Mutational analysis of a minibinder for a Lotus japonicus cysteine proteinase inhibitor

The starting design was a helical minibinder of 91 residues, modelled with its second and third helices lying against a cysteine proteinase inhibitor from Lotus japonicus. Every structure described here, and every gain, loss or lack of change, was estimated by computation rather than measured.

Target sequence: MADAPGGWVPVTNSIEIEILARFAVDEHNEKEKAALVLVRAIHAYSKVVAGVEYRVILEAKDGEKANYYEAEIFEGLDHIKKLVEFKLLGPIITDLEQFHATGGLDGFVLKNSSNDDNGMSLDYLARFAVDDHNKNKDNEQLVFVDVIVGYVYPSLFSSLYHILLHAKNMAGETKTYYTVIYVFASYFKQVIVFI

Starting binder sequence: MTPEELVKILSKFPSLEIAERELEAVFFGKFMKVVEKLKRKVMVVVKDDDLDIEEKIKKIRELVKEAHKEFKELDKEKQKVLEELRRRYKQ

Predicted structure:
């Protein structure tokens, strides 16, 4: 009855979810010359386009360490599957554990993110929050400058990010702002607060 | 509703596919209830004129930690129900 955000519908056939996850890992290994070993398929979502687009959340081992991944698969009307994207979710989780070990909010630590802009980097999320703030024309309009510090509280399906950022106001002054962003999987984001 | 009660309800569907679809809908709703509760609590802190910005951030951090704990519990519940449903339908 309730749909997933963005028009995505859960895939409910457990055999299909396993097949999708296995396909994604096998194709990723072939394409990238990697050696991931599928541990479990967690769940998947589908969206009807000219064919079917799938997003699969899975766990796979990279050597001895298990990580979470998200795969995007497209199945054409001919029923041929193609792996469109395969991305590691784990570096953000690893960064969170390290960030907590160094004192958290009481001792904000600048973080260097090595992730690209695939929707999970601190820079990308900070920019999203500034853009969301600017959509309300009653708000002072801001230009994103940089991230001061941030960290994530991840779970299997939902993550909460805290970000301190610099942005330039209409007077040209660079000021500090604080935002909390809810992220569901890799495709639904909602700003909780911007102050 | 307990995970055991949910398994009993969902195992009455004709297939695992349908049961899992209903499970996803139930848990997405549960996750969003946590998000809406967090948003309401955060708004109370934001609007409290007796708090300076640093005090607001500290209180919001604690609210976020509480929501995160709820998400982790929901993860466990969902995984438990899913595993039991898969076991029952395999027979």
């Amino acid at each position: 009855m309730a749909d997933a955000p963005g028009g995505w519908v859960p895939v409910t056939n457990s055999i299909e979810i396993e097949i999708l996850a296995r396909f994604a890992v096998d194709e990723h290994n072939e394409k990238e010359k990697a050696a991931l070993v599928l541990v479990r398929a967690i769940h998947a979502y589908s969206k009807v386009v000219a064919g079917v687009e799938y997003r699969v959340i899975l766990e796979a081992k990279d050597g001895e360490k298990a990580n979470y991944y998200e795969a995007e698969i497209f199945e054409g009307l001919d029923h041929i599957k193609k792996l469109v994207e395969f991305k590691l979710l784990g570096p953000i989780i690893t960064d969170l554990e390290q960030f907590h070990a160094t004192g958290g909010l009481d001792g904000f630590v600048l973080k260097n993110s090595s992730n690209d802009d695939n929707g999970m980097s601190l820079d990308y999320l900070a920019r999203f929050a500034v853009d969301d703030h600017n959509k309300n024309k009653d708000n002072e309009q801001l230009v994103f400058v940089d991230v001061i510090v941030g960290y994530v509280y991840p779970s299997l399906f939902s993550s909460l990010y805290h970000i301190l950022l610099h942005a330039k106001n209409m007077a040209g002054e660079t000021k500090t702002y604080y935002t909390v962003i809810y992220v569901f999987a890799s495709y639904f984001k909602q700003v909780i607060v911007f102050i | 509703m307990t995970p055991e009660e949910l398994v009993k309800i969902l195992s009455k569907f004709p297939s695992l596919e349908i049961a899992e679809r209903e499970l996803e809908a139930v848990f997405f709703g549960k996750f969003m209830k946590v998000v809406e509760k967090l948003k309401r609590k955060v708004m109370v802190v934001v609007k409290d004129d007796d708090l300076d910005i640093e005090e607001k951030i500290k209180k919001i951090r604690e609210l976020v930690k509480e929501a995160h704990k709820e998400f982790k519990e929901l993860d466990k519940e969902k995984q438990k129900v899913l595993e039991e449903l898969r076991r029952r339908y395999k027979q």

Along helix 2, binder residues F28, F31 and V35 met an aromatic patch formed by the target's F157, Y182 and F184, while L38, V42 and V46 continued over its L160, I192, V193 and I195. Helix 3 ran past target Y178, H162 and Y153 to the loop spanning S155 to F157. Each candidate carried mutations in the binder and was compared with the baseline, the best design up to that point.

The first candidate, D75M, came out far behind in the prediction. In helix 3, D75 had hydrogen-bonded to target S155 and the backbone of L156, while resting against L156 and F157. Methionine cannot reproduce a carboxylate's hydrogen bonds, and the candidate could not be placed reliably on the target. The aspartate probably served as a polar anchor for this loop.

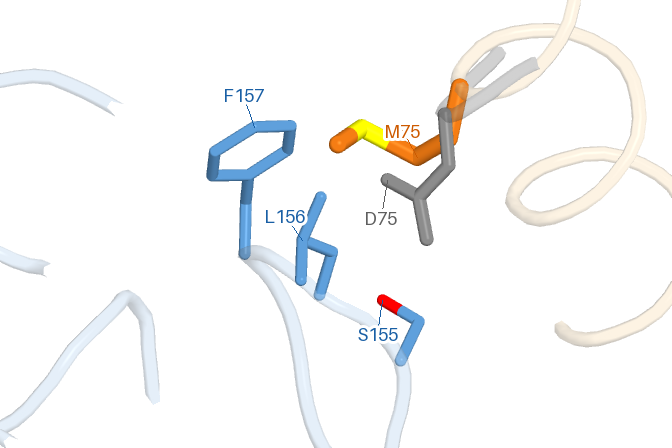
D75M laid onto the baseline pose beside target S155, L156 and F157, with the old side chain gray, the new one orange and target residues blue. The close-ups each come from a single predicted structure, whose polar contacts are dashed; a bond that most other predictions lack is treated as absent in the text.

With V35A and F71H together, computed binding went down sharply. V35 in helix 2 had touched target Y182, and F71 in helix 3 had covered S158, L160 and Y182. No dependable binding mode emerged. Both mutations reduced the nonpolar surface facing Y182, but this comparison could not apportion the loss between them.

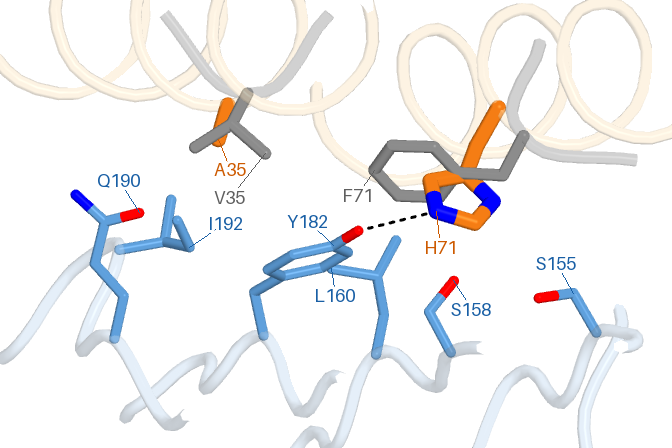
F71H and V35A near target S158, L160 and Y182.

The pair E17Q and L38R also ranked far worse. Both lay in helix 2, E17 against target T12 and L38 against L160 and I192. Placing a charged arginine on that hydrocarbon surface was a plausible cause, although the candidate's position on the target was uncertain and neither mutation was tested alone.

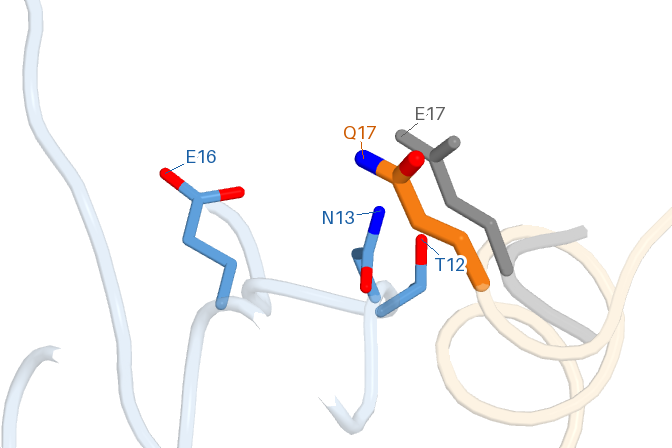
E17Q laid onto the baseline pose near target T12, N13 and E16.

F71Y was predicted to destabilize the complex severely. It added only a hydroxyl to the ring that sat among target S158, L160 and Y182, yet no trustworthy arrangement of the two proteins was found. The site may have lacked room or a partner for a polar group, which would also fit the earlier result with histidine.

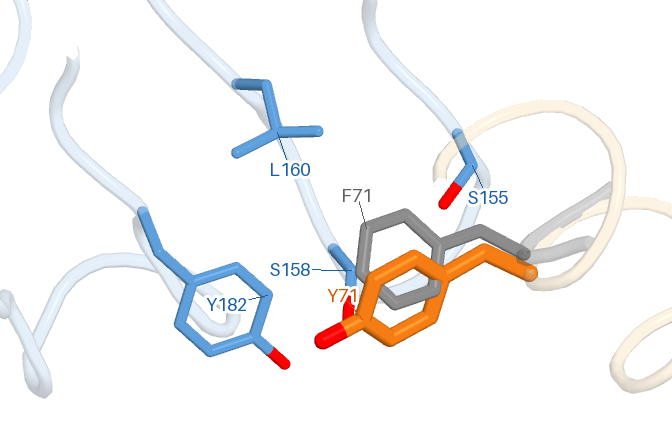
F71Y among target S155, S158, L160 and Y182.

F31Y left computed binding essentially unchanged. The tyrosine in helix 2 lay against target F157 and F184 just as the phenylalanine had, although binder E17 lost touch with target T12. This site apparently accommodated the hydroxyl without benefiting from it, and the starting design remained the baseline.

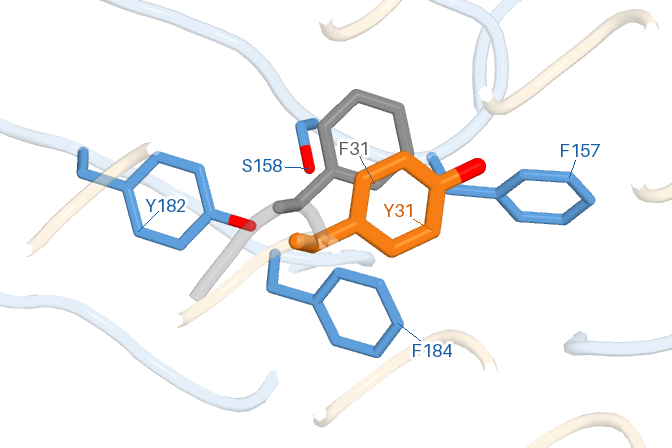
F31Y beside target F157, S158, Y182 and F184.

R61D came out ahead in the prediction and became the baseline. R61 in helix 3 had formed a salt bridge with target D106 and leaned on H162. The aspartate gave up that bridge, kept H162, touched L105 and hydrogen-bonded to Y153. Elsewhere, binder E24 reached target Y45 and binder K39 left target Q190. A short acceptor for the tyrosine hydroxyl seemed to suit this site better than a long, flexible cation, whose exposed salt bridge may have been worth little.

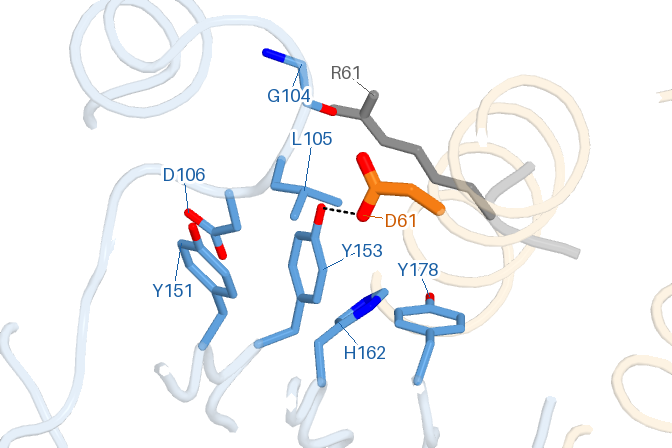
R61D near target L105, D106, Y151, Y153 and H162.

L82I made no appreciable difference to the ranking and was set aside. The leucine in helix 3 had only grazed target I42 and H43, and the isoleucine grazed H43 alone, so little depended on the shape of this side chain.

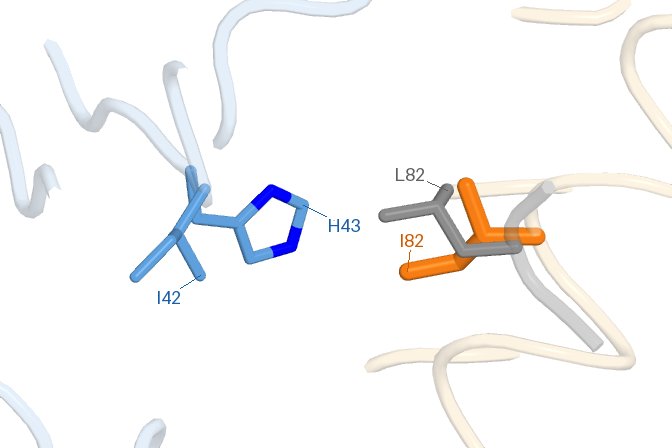
L82I near target I42 and H43.

I57W ranked worse than the baseline. I57 in helix 3 had rested on target Y178; the tryptophan kept that contact and extended to L164 and I195, while binder D75 regained contact with target F157. These added contacts did not explain the decline, though the bulky ring may have been awkward to fit.

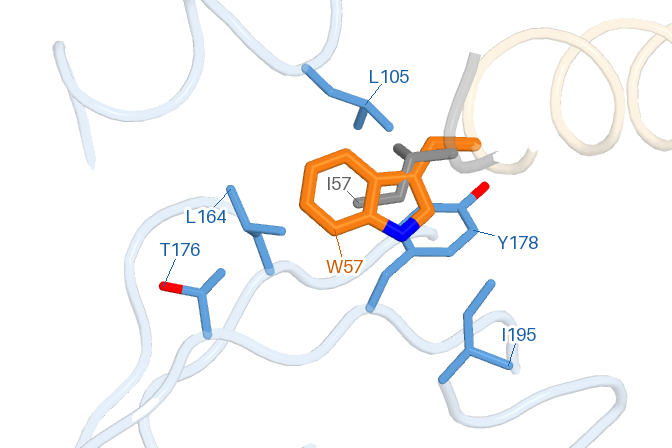
I57W near target L164, Y178 and I195.

K78M was predicted to stabilize the complex and was carried forward. Both side chains lay against target F157 from helix 3, but methionine offers a flexible nonpolar surface without bringing a charge near the ring. The binder also shifted: its E24 met target F184 and its M32 met Y182, while its contacts with target T12 and Y45 disappeared. The gain could have reflected the local chemistry, the new seating or both.

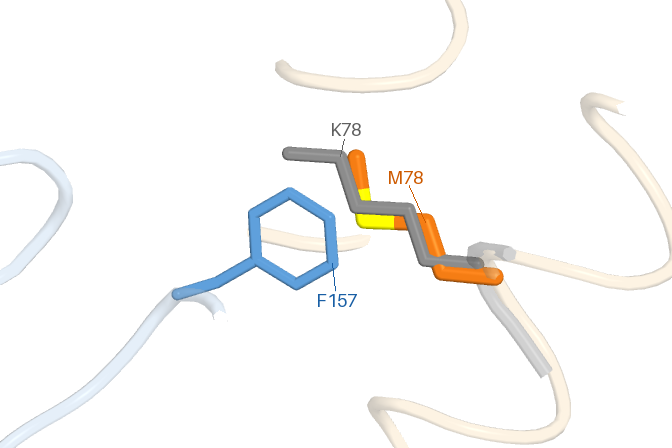
K78M beside target F157, with the previous binder laid onto the new pose.

When F31Y was combined with V64S, computed binding went up, and both mutations entered the baseline. Y31 retained the phenylalanine's contacts with target F157, S158 and F184. In helix 3, V64 had touched target Y153, L160 and H162; the serine kept Y153 and hydrogen-bonded to H162, from which binder D61 withdrew. Because F31Y alone had been neutral on an earlier baseline, this polar pairing with the histidine was the likelier source of the gain, although V64S was never tested alone.

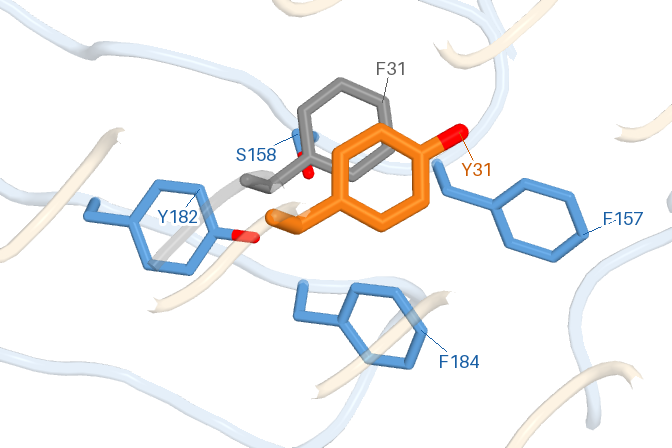
F31Y in the double mutant, beside target F157, S158, Y182 and F184.

V35A on its own ranked level with the baseline and was not retained. Alanine still reached target Y182, and binder K39 exchanged its contact with target Q190 for a hydrogen bond to the backbone of V191. This tolerance suggested that F71H had been the more damaging half of the earlier pair, though the background had since changed.

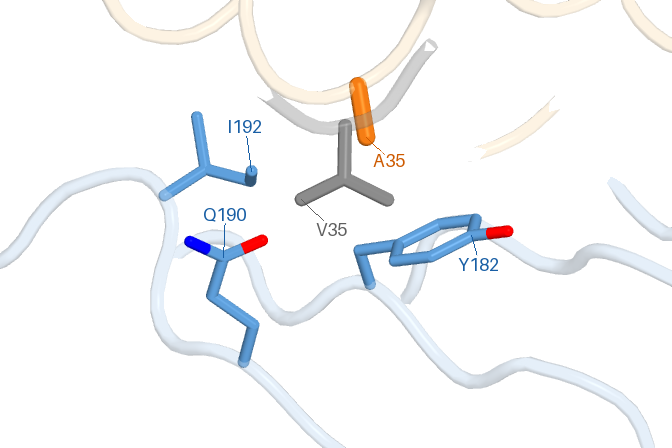
V35A near target Y182, Q190 and I192.

The candidate bearing F28H and F71A came out behind in the prediction. H28 in helix 2 preserved the phenylalanine's contacts with target F184 and F188. A71, however, lost L160 and Y182 and merely brushed S155 and S158, and binder K39 came away from target Q190 and I192. The space vacated at position 71 was the more evident explanation, but a cost from H28 could not be excluded.

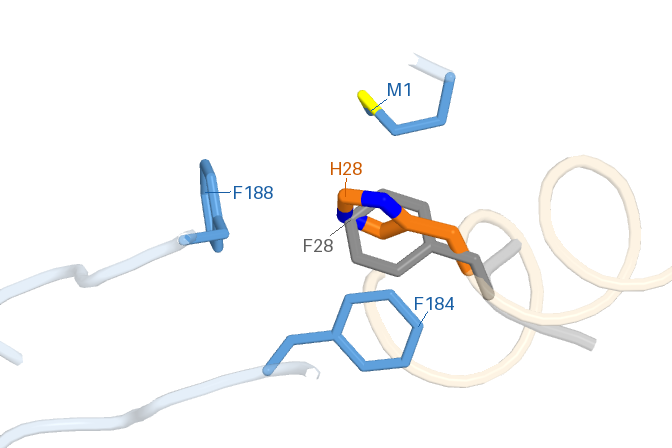
F28H near target M1, F184 and F188.

M32G with V42A had little net effect on computed binding. In helix 2, M32 had rested on target F188 and V42 on I192 and V193; their replacements scarcely reached Y182 and V193, respectively. Binder K39 lost target Q190, but binder K56 and I57 picked up target I195 and F99, perhaps in compensation. The baseline stood.

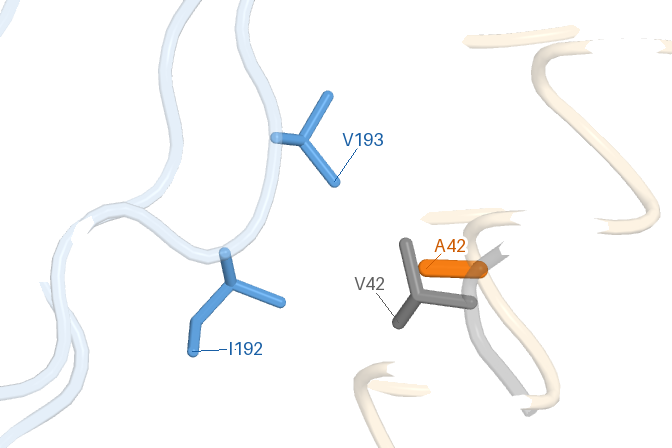
V42A beside target I192 and V193.

E36Y was likewise neutral in the prediction. Glutamate and tyrosine each only skimmed target Q190 from helix 2, and binder K39 lost its contact with that residue. The added ring apparently found no surface to cover.

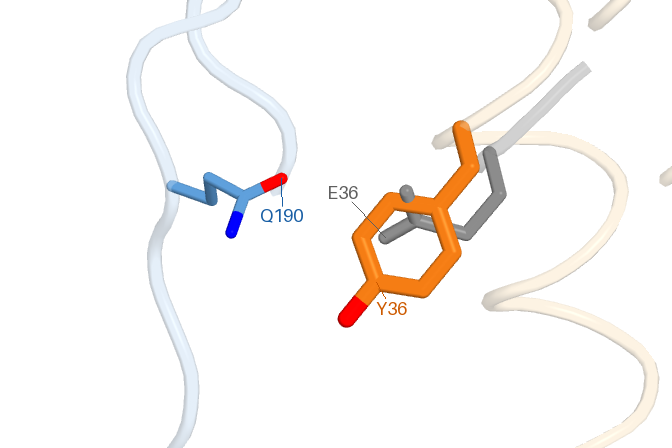
E36Y near target Q190.

The combination of K58R and E83R in helix 3 ranked about the same as the baseline. K58 had been in marginal contact with target T102, while E83 had no persistent partner. Neither arginine engaged the target consistently, although the binder shifted position.

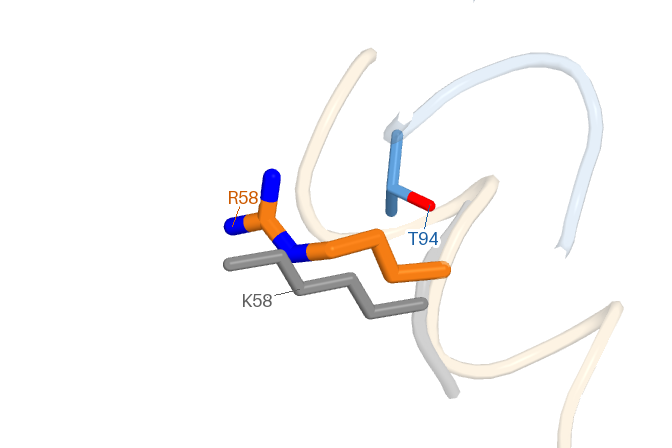
K58R near target T94, with the previous binder laid onto the new pose.

Computed binding also held steady with E54K and K65R, both in helix 3. Position 54 lost a faint contact with target T102, and R65 lay against target Y153 as the lysine had. Either long basic side chain seemed able to cover that ring.

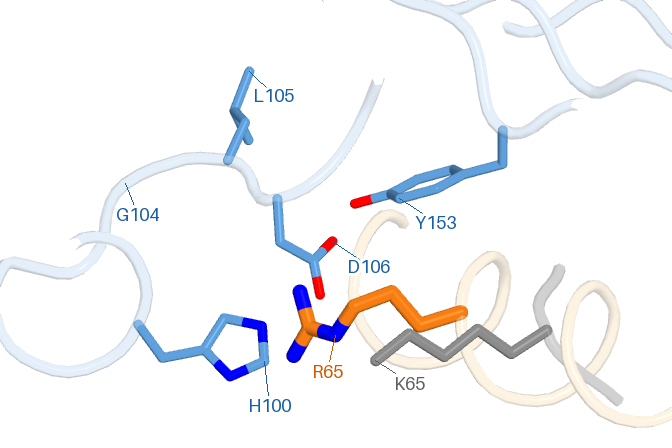
K65R near target H100, D106 and Y153.

E54N paired with R86T was predicted neither to stabilize nor to destabilize the complex. The asparagine lost the glutamate's slight contact with target T102, and position 86, farther along helix 3, had no lasting contact before or after. Charge at these peripheral sites appeared to matter little.

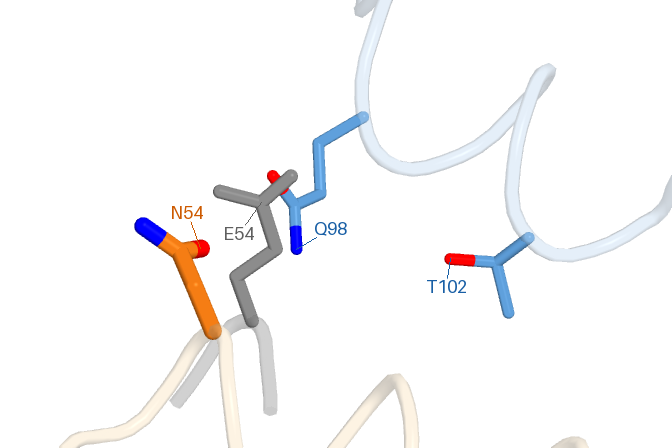
E54N near target Q98 and T102.

H68S came out roughly even in the prediction and was not adopted. H68 in helix 3 had touched target Y153 and P154, whereas serine reached only Y153, suggesting that the proline contact was dispensable.

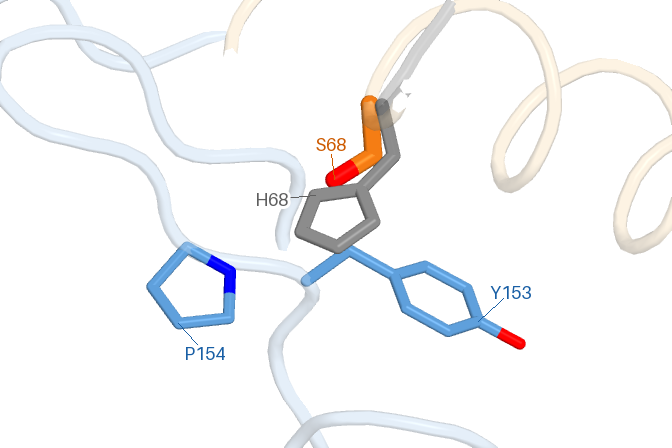
H68S beside target Y153 and P154, with the previous binder laid onto the new pose.

The best design overall therefore carried F31Y, R61D, V64S and K78M. It ranked far better than the starting design, and its interface was predicted with confidence.

Final binder sequence: MTPEELVKILSKFPSLEIAERELEAVFFGKYMKVVEKLKRKVMVVVKDDDLDIEEKIKKIDELSKEAHKEFKELDKEMQKVLEELRRRYKQ

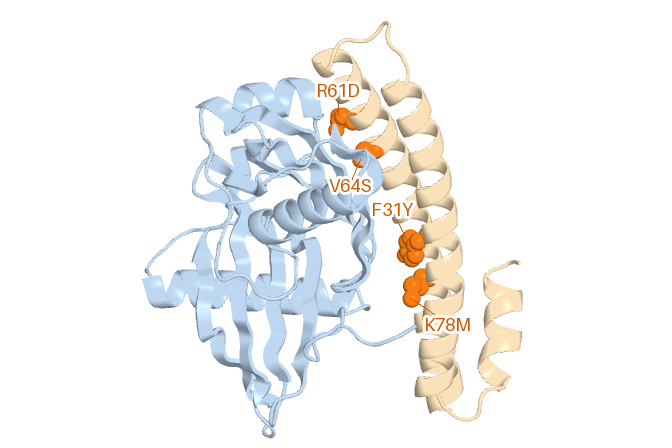
The final complex, with the target pale blue, the binder pale orange and the side chains that differ from the start shown as orange spheres.

For this target, the predictions favored a largely nonpolar binding face with well-placed short polar residues. In the final model, binder D61 hydrogen-bonded to target Y151, Y153 and the backbone of G104, S64 to H162, and D75 to S155 and the backbone of L156. The nonpolar contacts included phenylalanine at binder position 71 over target L160 and Y182, methionine at 78 against F157, and either phenylalanine or tyrosine at 31 beside F157 and F184. Aliphatic residues at binder positions 38, 57 and 60 covered the target's strands, although 60 was never varied.

The predictions argued against removing the carboxylate at 75, adding a hydroxyl at 71 or enlarging 57 to tryptophan. With less certainty, since the mutations came in pairs, they also disfavored histidine or alanine at 71 and arginine at 38. Binder positions 32, 35, 42 and 68 tolerated smaller side chains, and the mutations tried at the periphery brought no computed gain.